# An antibody Fv against a CDGSH-type zinc finger domain

A phenylalanine sits immediately before the cysteine-aspartate-glycine run for which the CDGSH family is named, a large aromatic ring in a loop rich in polar residues. The target that carries it is a zinc finger CDGSH-type domain protein from Planctomycetia, or possibly one domain of that protein, and the binder is an antibody Fv. Binding has not been measured, and every structure and outcome here comes from computational prediction.

Target sequence: MNSQVDLLQTQPQMNEVIIRTRENGPLVITGPVTIIDHQYSRFDLPPGKNIALCRCGASQNKPFCDGAHRQCGFIATELATGHNSPDASH

Starting Fv: VH: EVQLVESGGGVVQPGGSLRLSCAASGFTFFSLNSHWVRQAPGKGLEWVSVIRSSSGSTYYADSVKGRFSISRDDSKNSLYLQMNSLRTEDTALYYCAKDEWIPVKSDDFYALLMIVWGQGTTVTVSS VL: QSVLTQPPSASGTPGQRVTISCSGSSSKIGSIVINWYQQLPGTAPKLLIYSDDYRLSGVPDRFSGSKSGTSASLAISGLQSEDEADYYCAARGPNNRIVFGGGTKLTVL

Co-folded model of the target and the binder:
């Protein structure tokens, strides 16, 4: 009888980095990353597994999202299905 | 149970020097940015200085730039403010404070916020 | 120079709603994230509201924040005598600098 414990211990690839676009909001990184500035010094990262980067350009804590996208009028609604569809005329 | 305790305040003459200390317990200073904030008697809060934990980069308010120096000592888990060329307008209660990451909406977003504060140490500059 | 302007005082009676404003002097406040601090007499400041309108854990829900394109506001509903304090709006700038508003002394009558 196969153990169910192995299925419960299956996890996403530990080295895989996933970047998710949030509707009208930041780029959200999940996975292990190092973020450096233009002089090659490291930024302090939040303790959780998700890191939100400014996409709207209005953050006062760049490169990190500070929530300014909520009221700066930033619009980004693109979906991968719209880019990947062979019938893009729809 | 996180605490910050300032010390080293006192009375000095204009042109004098003083070194403030801030001891941390329940966390390390070197996890995130640490700040000094002051409050003159009967007045509002004025940000003075920050030291960034990862790079050690330091930044100062224009009112103190060139006279004050922020530093830290990892072995003592302590933050310092060296104050030189003191002026009467530097008279204030001096707080140390530390940044924390606070999650916003289901962990999609973290805000960096100055949350942990000490009780302050008083500096009086008078002739 | 402060870029955040607050009224120097505000007052209310127990049970009423009071609003404290915060406006910018040189930039659109709608693009700037605003936090709110409470300072009770003789104590260190305490964060109440962050990122314009989120309450820090443990802050009563009668405290709320809002922001329009021209100002940010802290509202206190169901005013209580223990709400008598100084209130500061604040913003984080480049390189983790902090700007505080001038502060508002709230009196509960």
């Amino acid at each position: 009888m196969n153990s169910q414990v192995d299925l419960l211990q299956t996890q996403p690839q530990m080295n895989e980095v996933i970047i998710r676009t949030r509707e009208n909001g930041p780029l959200v990184i999940t996975g292990p990353v190092t973020i450096i500035d233009h002089q090659y010094s490291r930024f302090d990262l939040p303790p959780g597994k998700n890191i939100a980067l400014c996409r709207c350009g209005a953050s006062q804590n760049k490169p990190f999202c500070d929530g300014a996208h909520r009221q700066c009028g930033f619009i980004a609604t693109e979906l991968a299905t719209g880019h990947n569809s062979p019938d893009a005329s729809h | 149970e996180v605490q910050l305790v300032e010390s080293g305040g006192g009375v000095v003459q204009p042109g004098g020097s003083l070194r403030l200390s801030c001891a941390a317990s329940g966390f390390t200073f070197f996890s995130l940015n640490s700040h000094w904030v002051r409050q003159a008697p009967g007045k509002g809060l004025e940000w003075v200085s920050v030291i960034r934990s990862s790079s050690g980069s330091t930044y100062y308010a224009d009112s103190v730039k060139g006279r004050f120096s922020i530093s830290r000592d990892d072995s003592k888990n302590s933050l310092y403010l060296q104050m030189n060329s003191l002026r009467t307008e530097d008279t204030a209660l001096y707080y140390c404070a530390k940044d924390e990451w606070i999650p916003v909406k289901s962990d999609d977003f973290y805000a960096l916020l100055m949350i942990v504060w000490g009780q302050g140490t008083t500096v009086t500059v008078s002739s | 120079q402060s870029v955040l302007t607050q009224p120097p005082s505000a007052s209310g009676t127990p049970g009423q709603r009071v609003t404290i404003s915060c406006s910018g002097s040189s930039s659109k406040i709608g693009s700037i994230v605003i936090n709110w601090y409470q300072q009770l007499p003789g104590t260190a400041p305490k964060l109440l509201i962050y990122s314009d309108d989120y309450r820090l854990s443990g802050v009563p829900d009668r405290f709320s924040g809002s922001k329009s394109g021209t100002s940010a506001s802290l509202a206190i509903s169901g005013l209580q005598s223990e709400d008598e304090a100084d209130y500061y709006c604040a913003a984080r700038g480049p390189n983790n600098r902090i700007v505080f508003g001038g502060g508002t002394k709230l009196t509960v009558l």

Binder residues carry H: for the heavy chain or L: for the light chain, while target residues have no prefix. Numbering runs sequentially along each chain and follows no antibody scheme. Each design is made from, and compared with, the template, meaning the best design up to that point. The first template is the starting Fv, which has no reliably predicted position on the target.

## CDR-H2 and the light-chain loops

H:S53D + L:R92A gives a poorer predicted binder. An acid enters CDR-H2 and an arginine leaves CDR-L3, making the Fv more negative. Neither version docks convincingly, so there are no contacts to explain the decline.

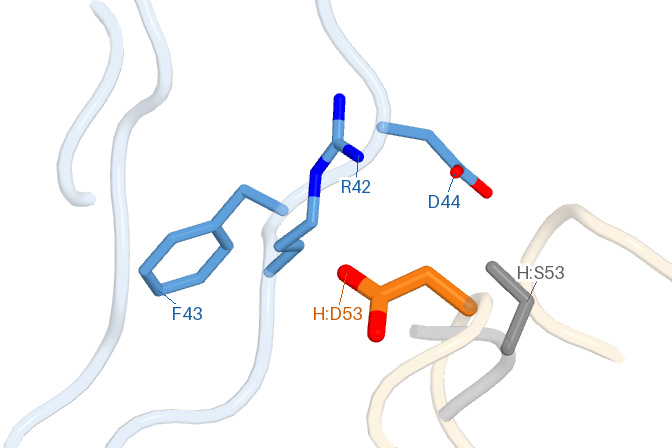
H:S53D near target R42, F43 and D44, with the old binder laid onto the new pose and, as in all close-ups, the old side chain gray, the new one orange and target residues blue. These views use one predicted model apiece and draw its polar contacts as dashes; the text counts only contacts that most of the models share.

L:G30K + L:D53S also comes out behind in the prediction. This pair shifts the charge the other way, adding a lysine to CDR-L1 and removing an acid from CDR-L2. The placement remains uncertain, and the starting Fv stays as the template.

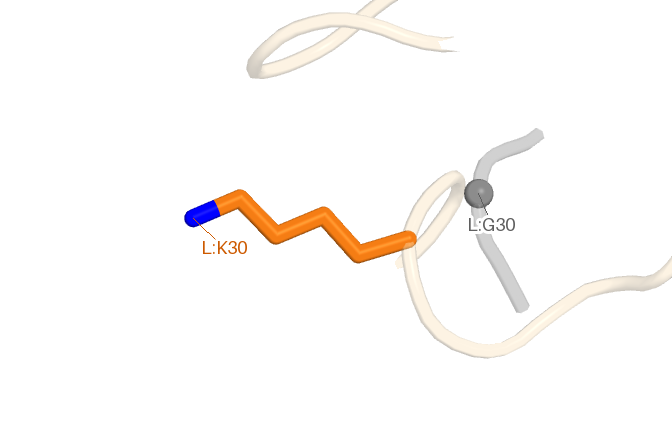
L:G30K, with no target residue close enough to be drawn.

With L:V33P + L:G93I, computed binding goes up, and the design becomes the template. The Fv now has a credible pose, in which L:P33 of CDR-L1 rests against D66 and L:I93 of CDR-L3 grazes Q60. Introducing a proline and replacing a glycine both restrict backbone motion, so the loops may be better set up to meet the target. The edits arrive together, and neither can claim the gain alone.

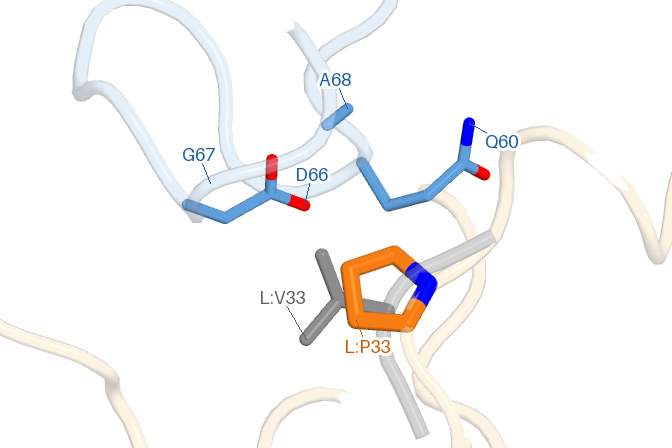
L:V33P with target Q60, D66, G67 and A68.

## The proline pair, the CDGSH loop and R70

H:Y110I + L:Y54D is expected to reduce affinity sharply. In the template, H:Y110 of CDR-H3 lies against P46 and P47 and hydrogen bonds to the P47 backbone, while L:Y54 of CDR-L2 leans on R70. With both rings gone, the pose is no longer dependable. Aromatic faces suit proline rings and arginine side chains, and isoleucine offers neither a flat face nor a hydroxyl. An aspartate might in principle pair with R70, but it does not rescue this combination.

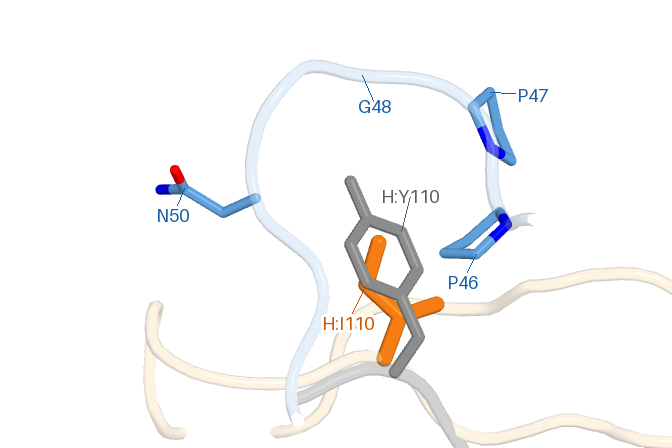
H:Y110I with target P46, P47, G48 and N50.

L:Y54R + L:I93F is a far poorer predicted binder. It gives up the tyrosine against R70 and enlarges the residue that brushes Q60, and the Fv again fails to settle on the target. Arginine beside R70 could be repulsive, but since designs with either charge at L:54 fare badly, loss of the ring is the simpler inference. Both have a second edit that may share the blame.

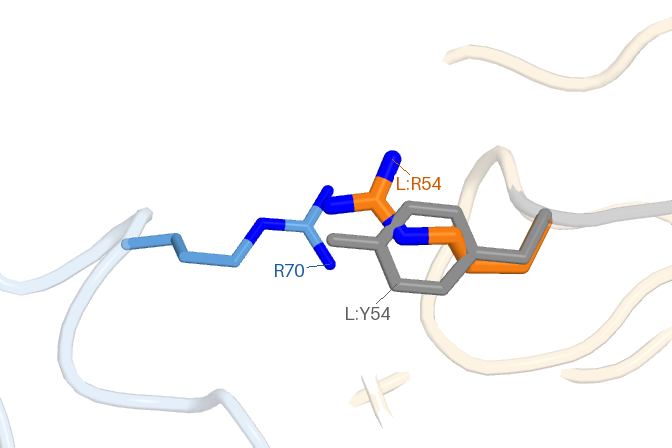
L:Y54R beside target R70, with the variant laid onto the earlier design's pose.

Computed binding drops steeply with H:W101V + L:D53W. The template's H:W101, in CDR-H3, spans P46, P47 and F64, the phenylalanine that precedes the CDGSH motif, and L:D53 forms a salt bridge with R70. Valine is probably too small to cover that nonpolar patch, and tryptophan cannot replace an ion pair. No trustworthy pose remains to show which loss matters more.

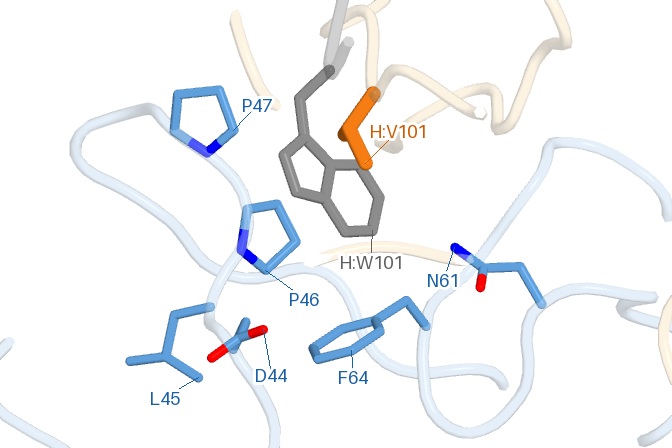
H:W101V with target D44, L45, P46, P47, N61 and F64.

H:F109P + L:S51T comes out far behind in the prediction. H:F109 covers C65, D66 and G67, where the absence of a glycine side chain lets a ring approach the backbone, and the backbone of L:S51 hydrogen bonds to R70. The variant has no well-defined placement. Proline both removes the aromatic ring and constrains CDR-H3, making it the likelier cause, although the branched threonine is not tested separately.

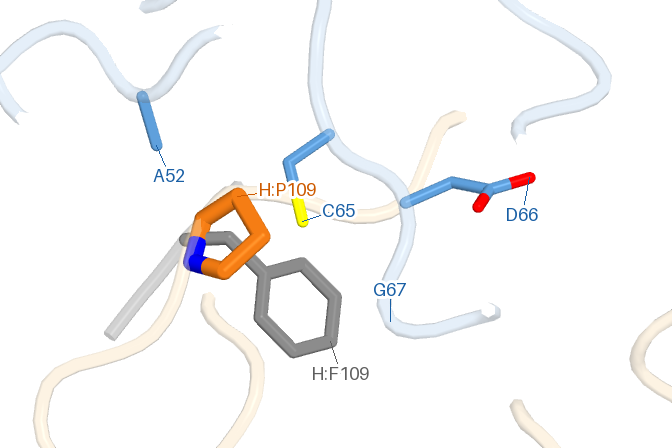
H:F109P with target A52, C65, D66 and G67.

## The rim near Q60, Q71 and F43

L:D52Y + L:I93T is expected to reduce affinity. The original residues make only glancing contact, L:D52 with Q71 and L:I93 with Q60, yet the pose becomes uncertain. Such light contacts do not explain the result, and an effect on loop shape is one possibility.

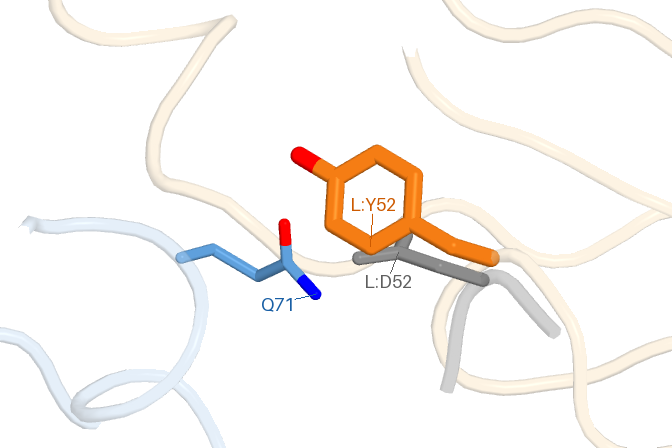
L:D52Y with target Q71.

For H:F30Y + H:R52Y, computed binding goes down. H:F30 of CDR-H1 has no consistent target contact, and H:R52 of CDR-H2 only skims F43. The Fv nevertheless loses its clear placement, for no reason evident in those contacts. The template is still the starting Fv with L:V33P + L:G93I.

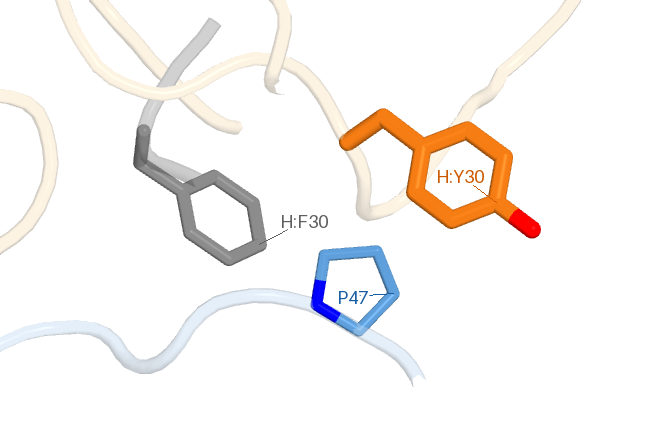
H:F30Y near target P47, with the variant laid onto the earlier design's pose.

## CDR-H3 and CDR-L3

H:D107E + H:D108E is expected to enhance affinity greatly, and it becomes the template. Beforehand, H:D107 has no stable contact and H:D108 forms a salt bridge with R22. Afterwards, H:E107 pairs with R22 and lies against R70, while H:E108 pairs with both R20 and R22. H:W101 also gains contact with L45.

The charge is unchanged, but each side chain is one methylene longer. That extra reach plausibly lets the carboxylates engage both arginines of this target strand, though the share due to each edit is unknown.

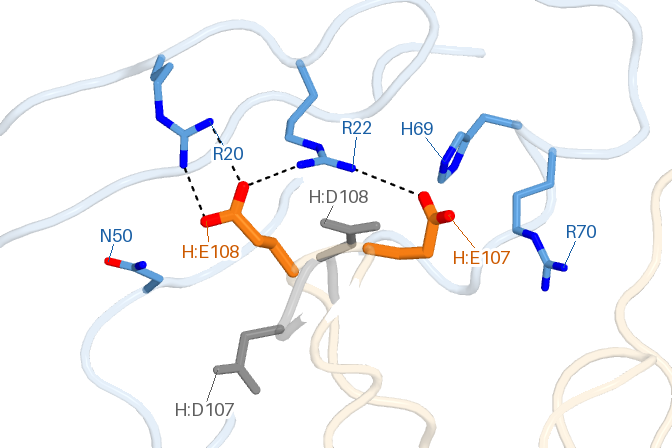
H:D107E + H:D108E with target R20, R22, N50, H69 and R70.

H:Y110W + L:P94D yields a better predicted binder and is carried forward as the template. Tryptophan keeps the tyrosine's contact with P46 and P47 and adds a hydrogen bond to the N50 backbone, which suits an indole with both a broad face and an NH donor. In CDR-L3, L:P94 merely brushes Q60, whereas L:D94 hydrogen bonds to it through its own backbone. That gain may owe more to removing proline, which lacks a backbone NH, than to adding a charge.

Nearby, L:N95 gains a main-chain hydrogen bond with Q60, H:L112 meets N61, and H:W101 hydrogen bonds to the L45 backbone. Both edited regions add contacts, so the credit stays with the pair.

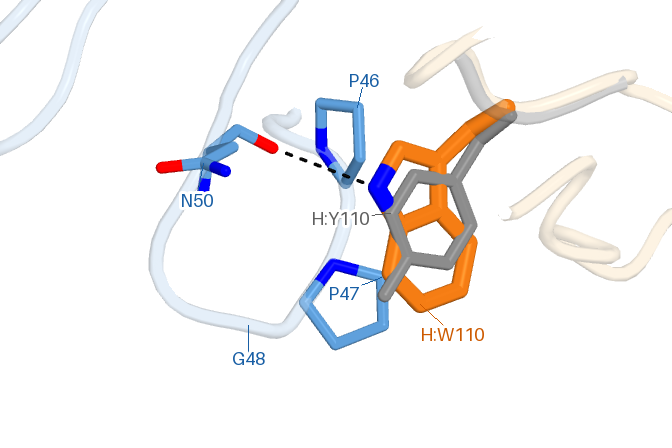
H:Y110W with target P46, P47, G48 and N50.

## The D44 loop and the arginine strand

H:S54E + L:D94W comes out behind in the prediction. H:S54 of CDR-H2 hydrogen bonds to the R42 backbone and, through both side chain and backbone, to D44. Glutamate loses these bonds and puts a negative charge next to D44. L:W94 only grazes Q60, L:N95 loses its bonds to the Q60 and N61 backbones, and H:L112 parts from N61. H:E107 picks up a contact with R70 that this template lacks, but charge repulsion and a loosened CDR-L3 probably outweigh it.

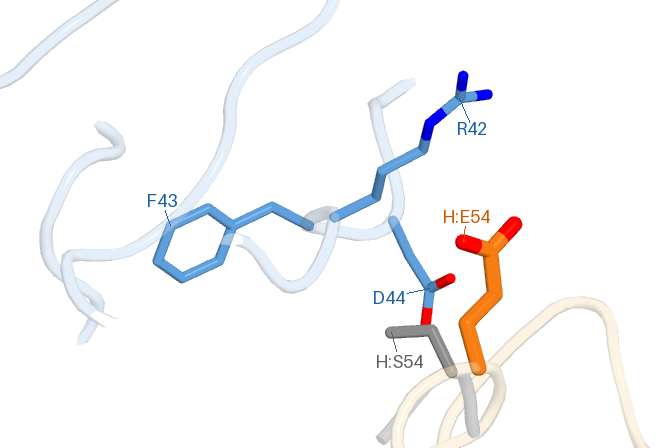
H:S54E with target R42, F43 and D44.

Computed binding falls with H:S31D + H:E108D. Position H:31, in CDR-H1, is in marginal contact with D44 before and after. The shorter H:D108 keeps the salt bridge to R20 and touches R22 and V28, but no longer forms an ion pair with R22. The hydrogen bond from H:W110 also moves from the N50 backbone to that of P47, suggesting a small shift in CDR-H3.

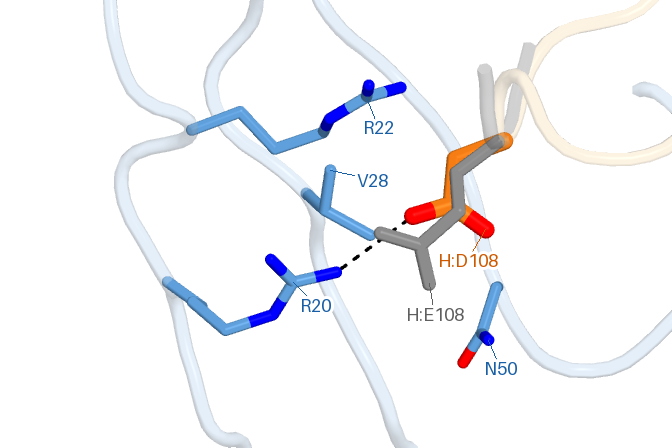
H:E108D with target R20, R22, V28 and N50.

H:E108D + L:G30T is likewise a poorer predicted binder. L:T30 skims Q71 just as the glycine does. H:D108 again pairs with R20 and touches V28, while the R22 salt bridge and the bond from H:W110 to N50 are lost. The same losses with a different partner edit point toward H:108. In these models, aspartate there bridges to one arginine or the other, while glutamate reaches both.

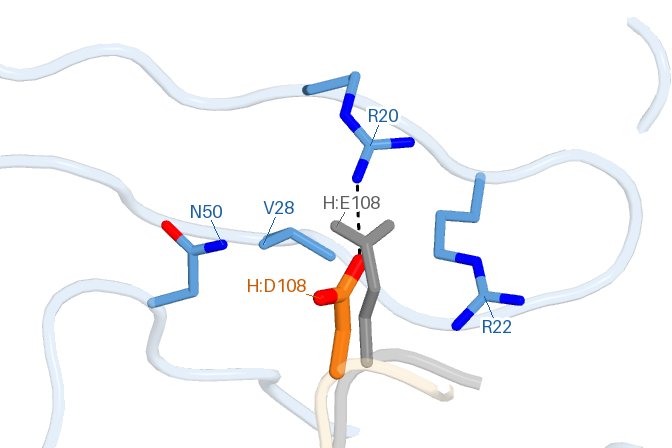
H:E108D with target R20, R22, V28 and N50.

## The stretch from C65 to C72

H:F109Y + L:S31A is expected to reduce affinity. Locally the tyrosine looks attractive, since it still covers C65, D66 and G67 and adds contact and a hydrogen bond with R70. L:A31 keeps the serine's contact with C72, the H:E108 backbone bonds to R22, and L:R92 meets N61. However, the salt bridges from H:E107 to R22 and from H:E108 to R20 disappear, as does the bond from H:W110 to N50. The new hydroxyl may pull CDR-H3 out of its favorable position.

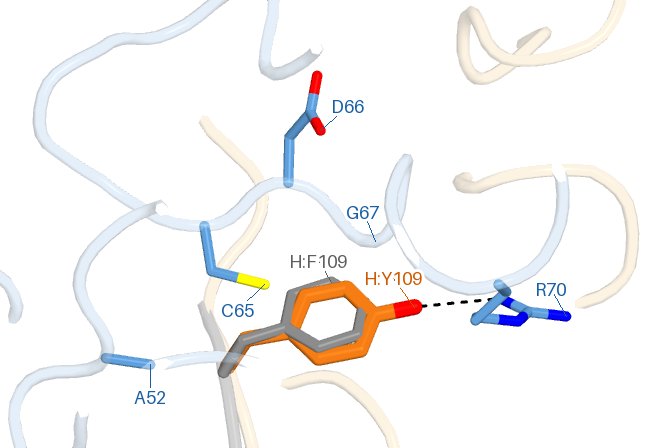
H:F109Y with target A52, C65, D66, G67 and R70.

With H:F30S + H:F109Y, computed binding again goes down. Neither residue at H:30 makes lasting contact with the target. H:Y109 once more bonds to R70, now touching H69 as well, and H:E107 gives up its R22 salt bridge to engage G48 and the backbones of K49 and N50. H:W101 loses its bond to the L45 backbone. Both tyrosine designs thus gain a bond to R70 and lose the ion pair at H:E107, apparently a poor exchange.

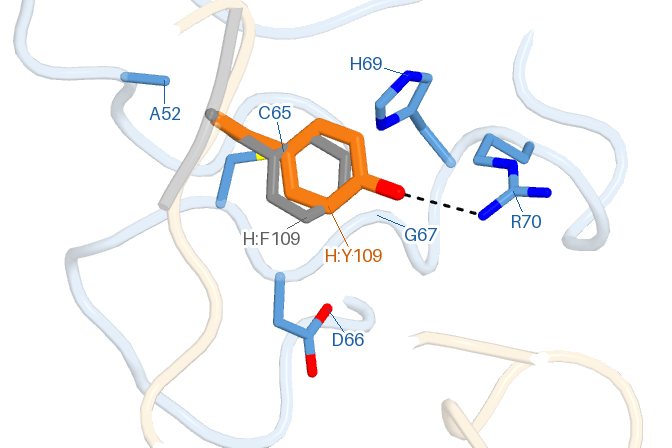
H:F109Y with target A52, C65, D66, G67, H69 and R70.

L:G30A + L:S31A leaves predicted binding essentially unchanged, and the template is kept. L:A30 still grazes Q71 and L:A31 still rests on C72, while the framework residue L:K67 loses its contact with Q71. This edge seems to tolerate small side chains, which also makes H:F109Y the likelier cause of the decline in its pairing with L:S31A.

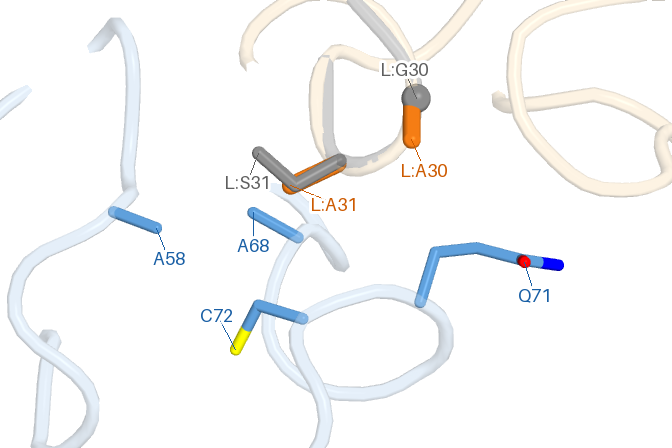
L:G30A + L:S31A with target A58, A68, Q71 and C72.

## The whole interface

The best design is the template established by H:Y110W + L:P94D, which also carries H:D107E + H:D108E and L:V33P + L:G93I. It is a far better predicted binder than the starting Fv, although its interface is modelled with only moderate confidence.

Final Fv: VH: EVQLVESGGGVVQPGGSLRLSCAASGFTFFSLNSHWVRQAPGKGLEWVSVIRSSSGSTYYADSVKGRFSISRDDSKNSLYLQMNSLRTEDTALYYCAKDEWIPVKSEEFWALLMIVWGQGTTVTVSS VL: QSVLTQPPSASGTPGQRVTISCSGSSSKIGSIPINWYQQLPGTAPKLLIYSDDYRLSGVPDRFSGSKSGTSASLAISGLQSEDEADYYCAARIDNNRIVFGGGTKLTVL

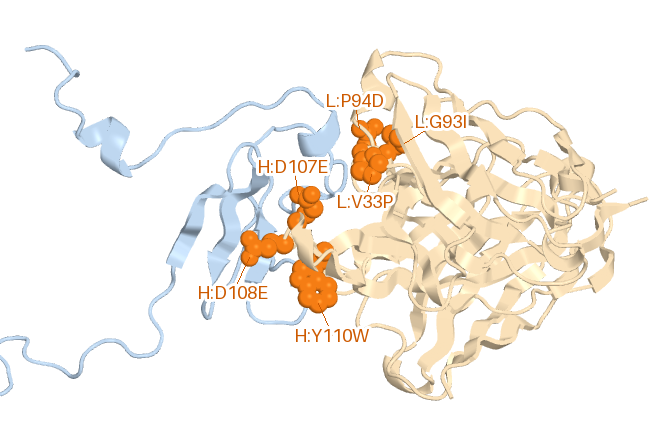
The whole final complex, with the target pale blue, the binder pale orange and side chains that differ from the start as orange spheres.

The predictions favor a CDR-H3 that combines aromatic surface with long acidic side chains. Tryptophans at H:101 and H:110 cover P46 and P47, with the first extending to L45 and F64 and the second bonding to the N50 backbone. Phenylalanine at H:109 fits over C65 to G67, and glutamates at H:107 and H:108 engage R20 and R22.

Around that core, the models favor small hydrogen-bonding residues facing D44, as with H:S53 and H:S54, and an acid and an aromatic ring facing R70, as with L:D53 and L:Y54. L:P33 sits against D66 and A68, while L:D94 and L:N95 supply hydrogen bonds along Q60 to K62.

Because every edit is tested in a pair, the cautions are inferences. The predictions argue against replacing the interface aromatics with smaller or charged residues, shortening H:E108, placing an acid against D44, or putting a bulky ring at L:94. They also disfavor tyrosine at H:109, whose added hydrogen bond comes with the loss of salt bridging to the arginine strand.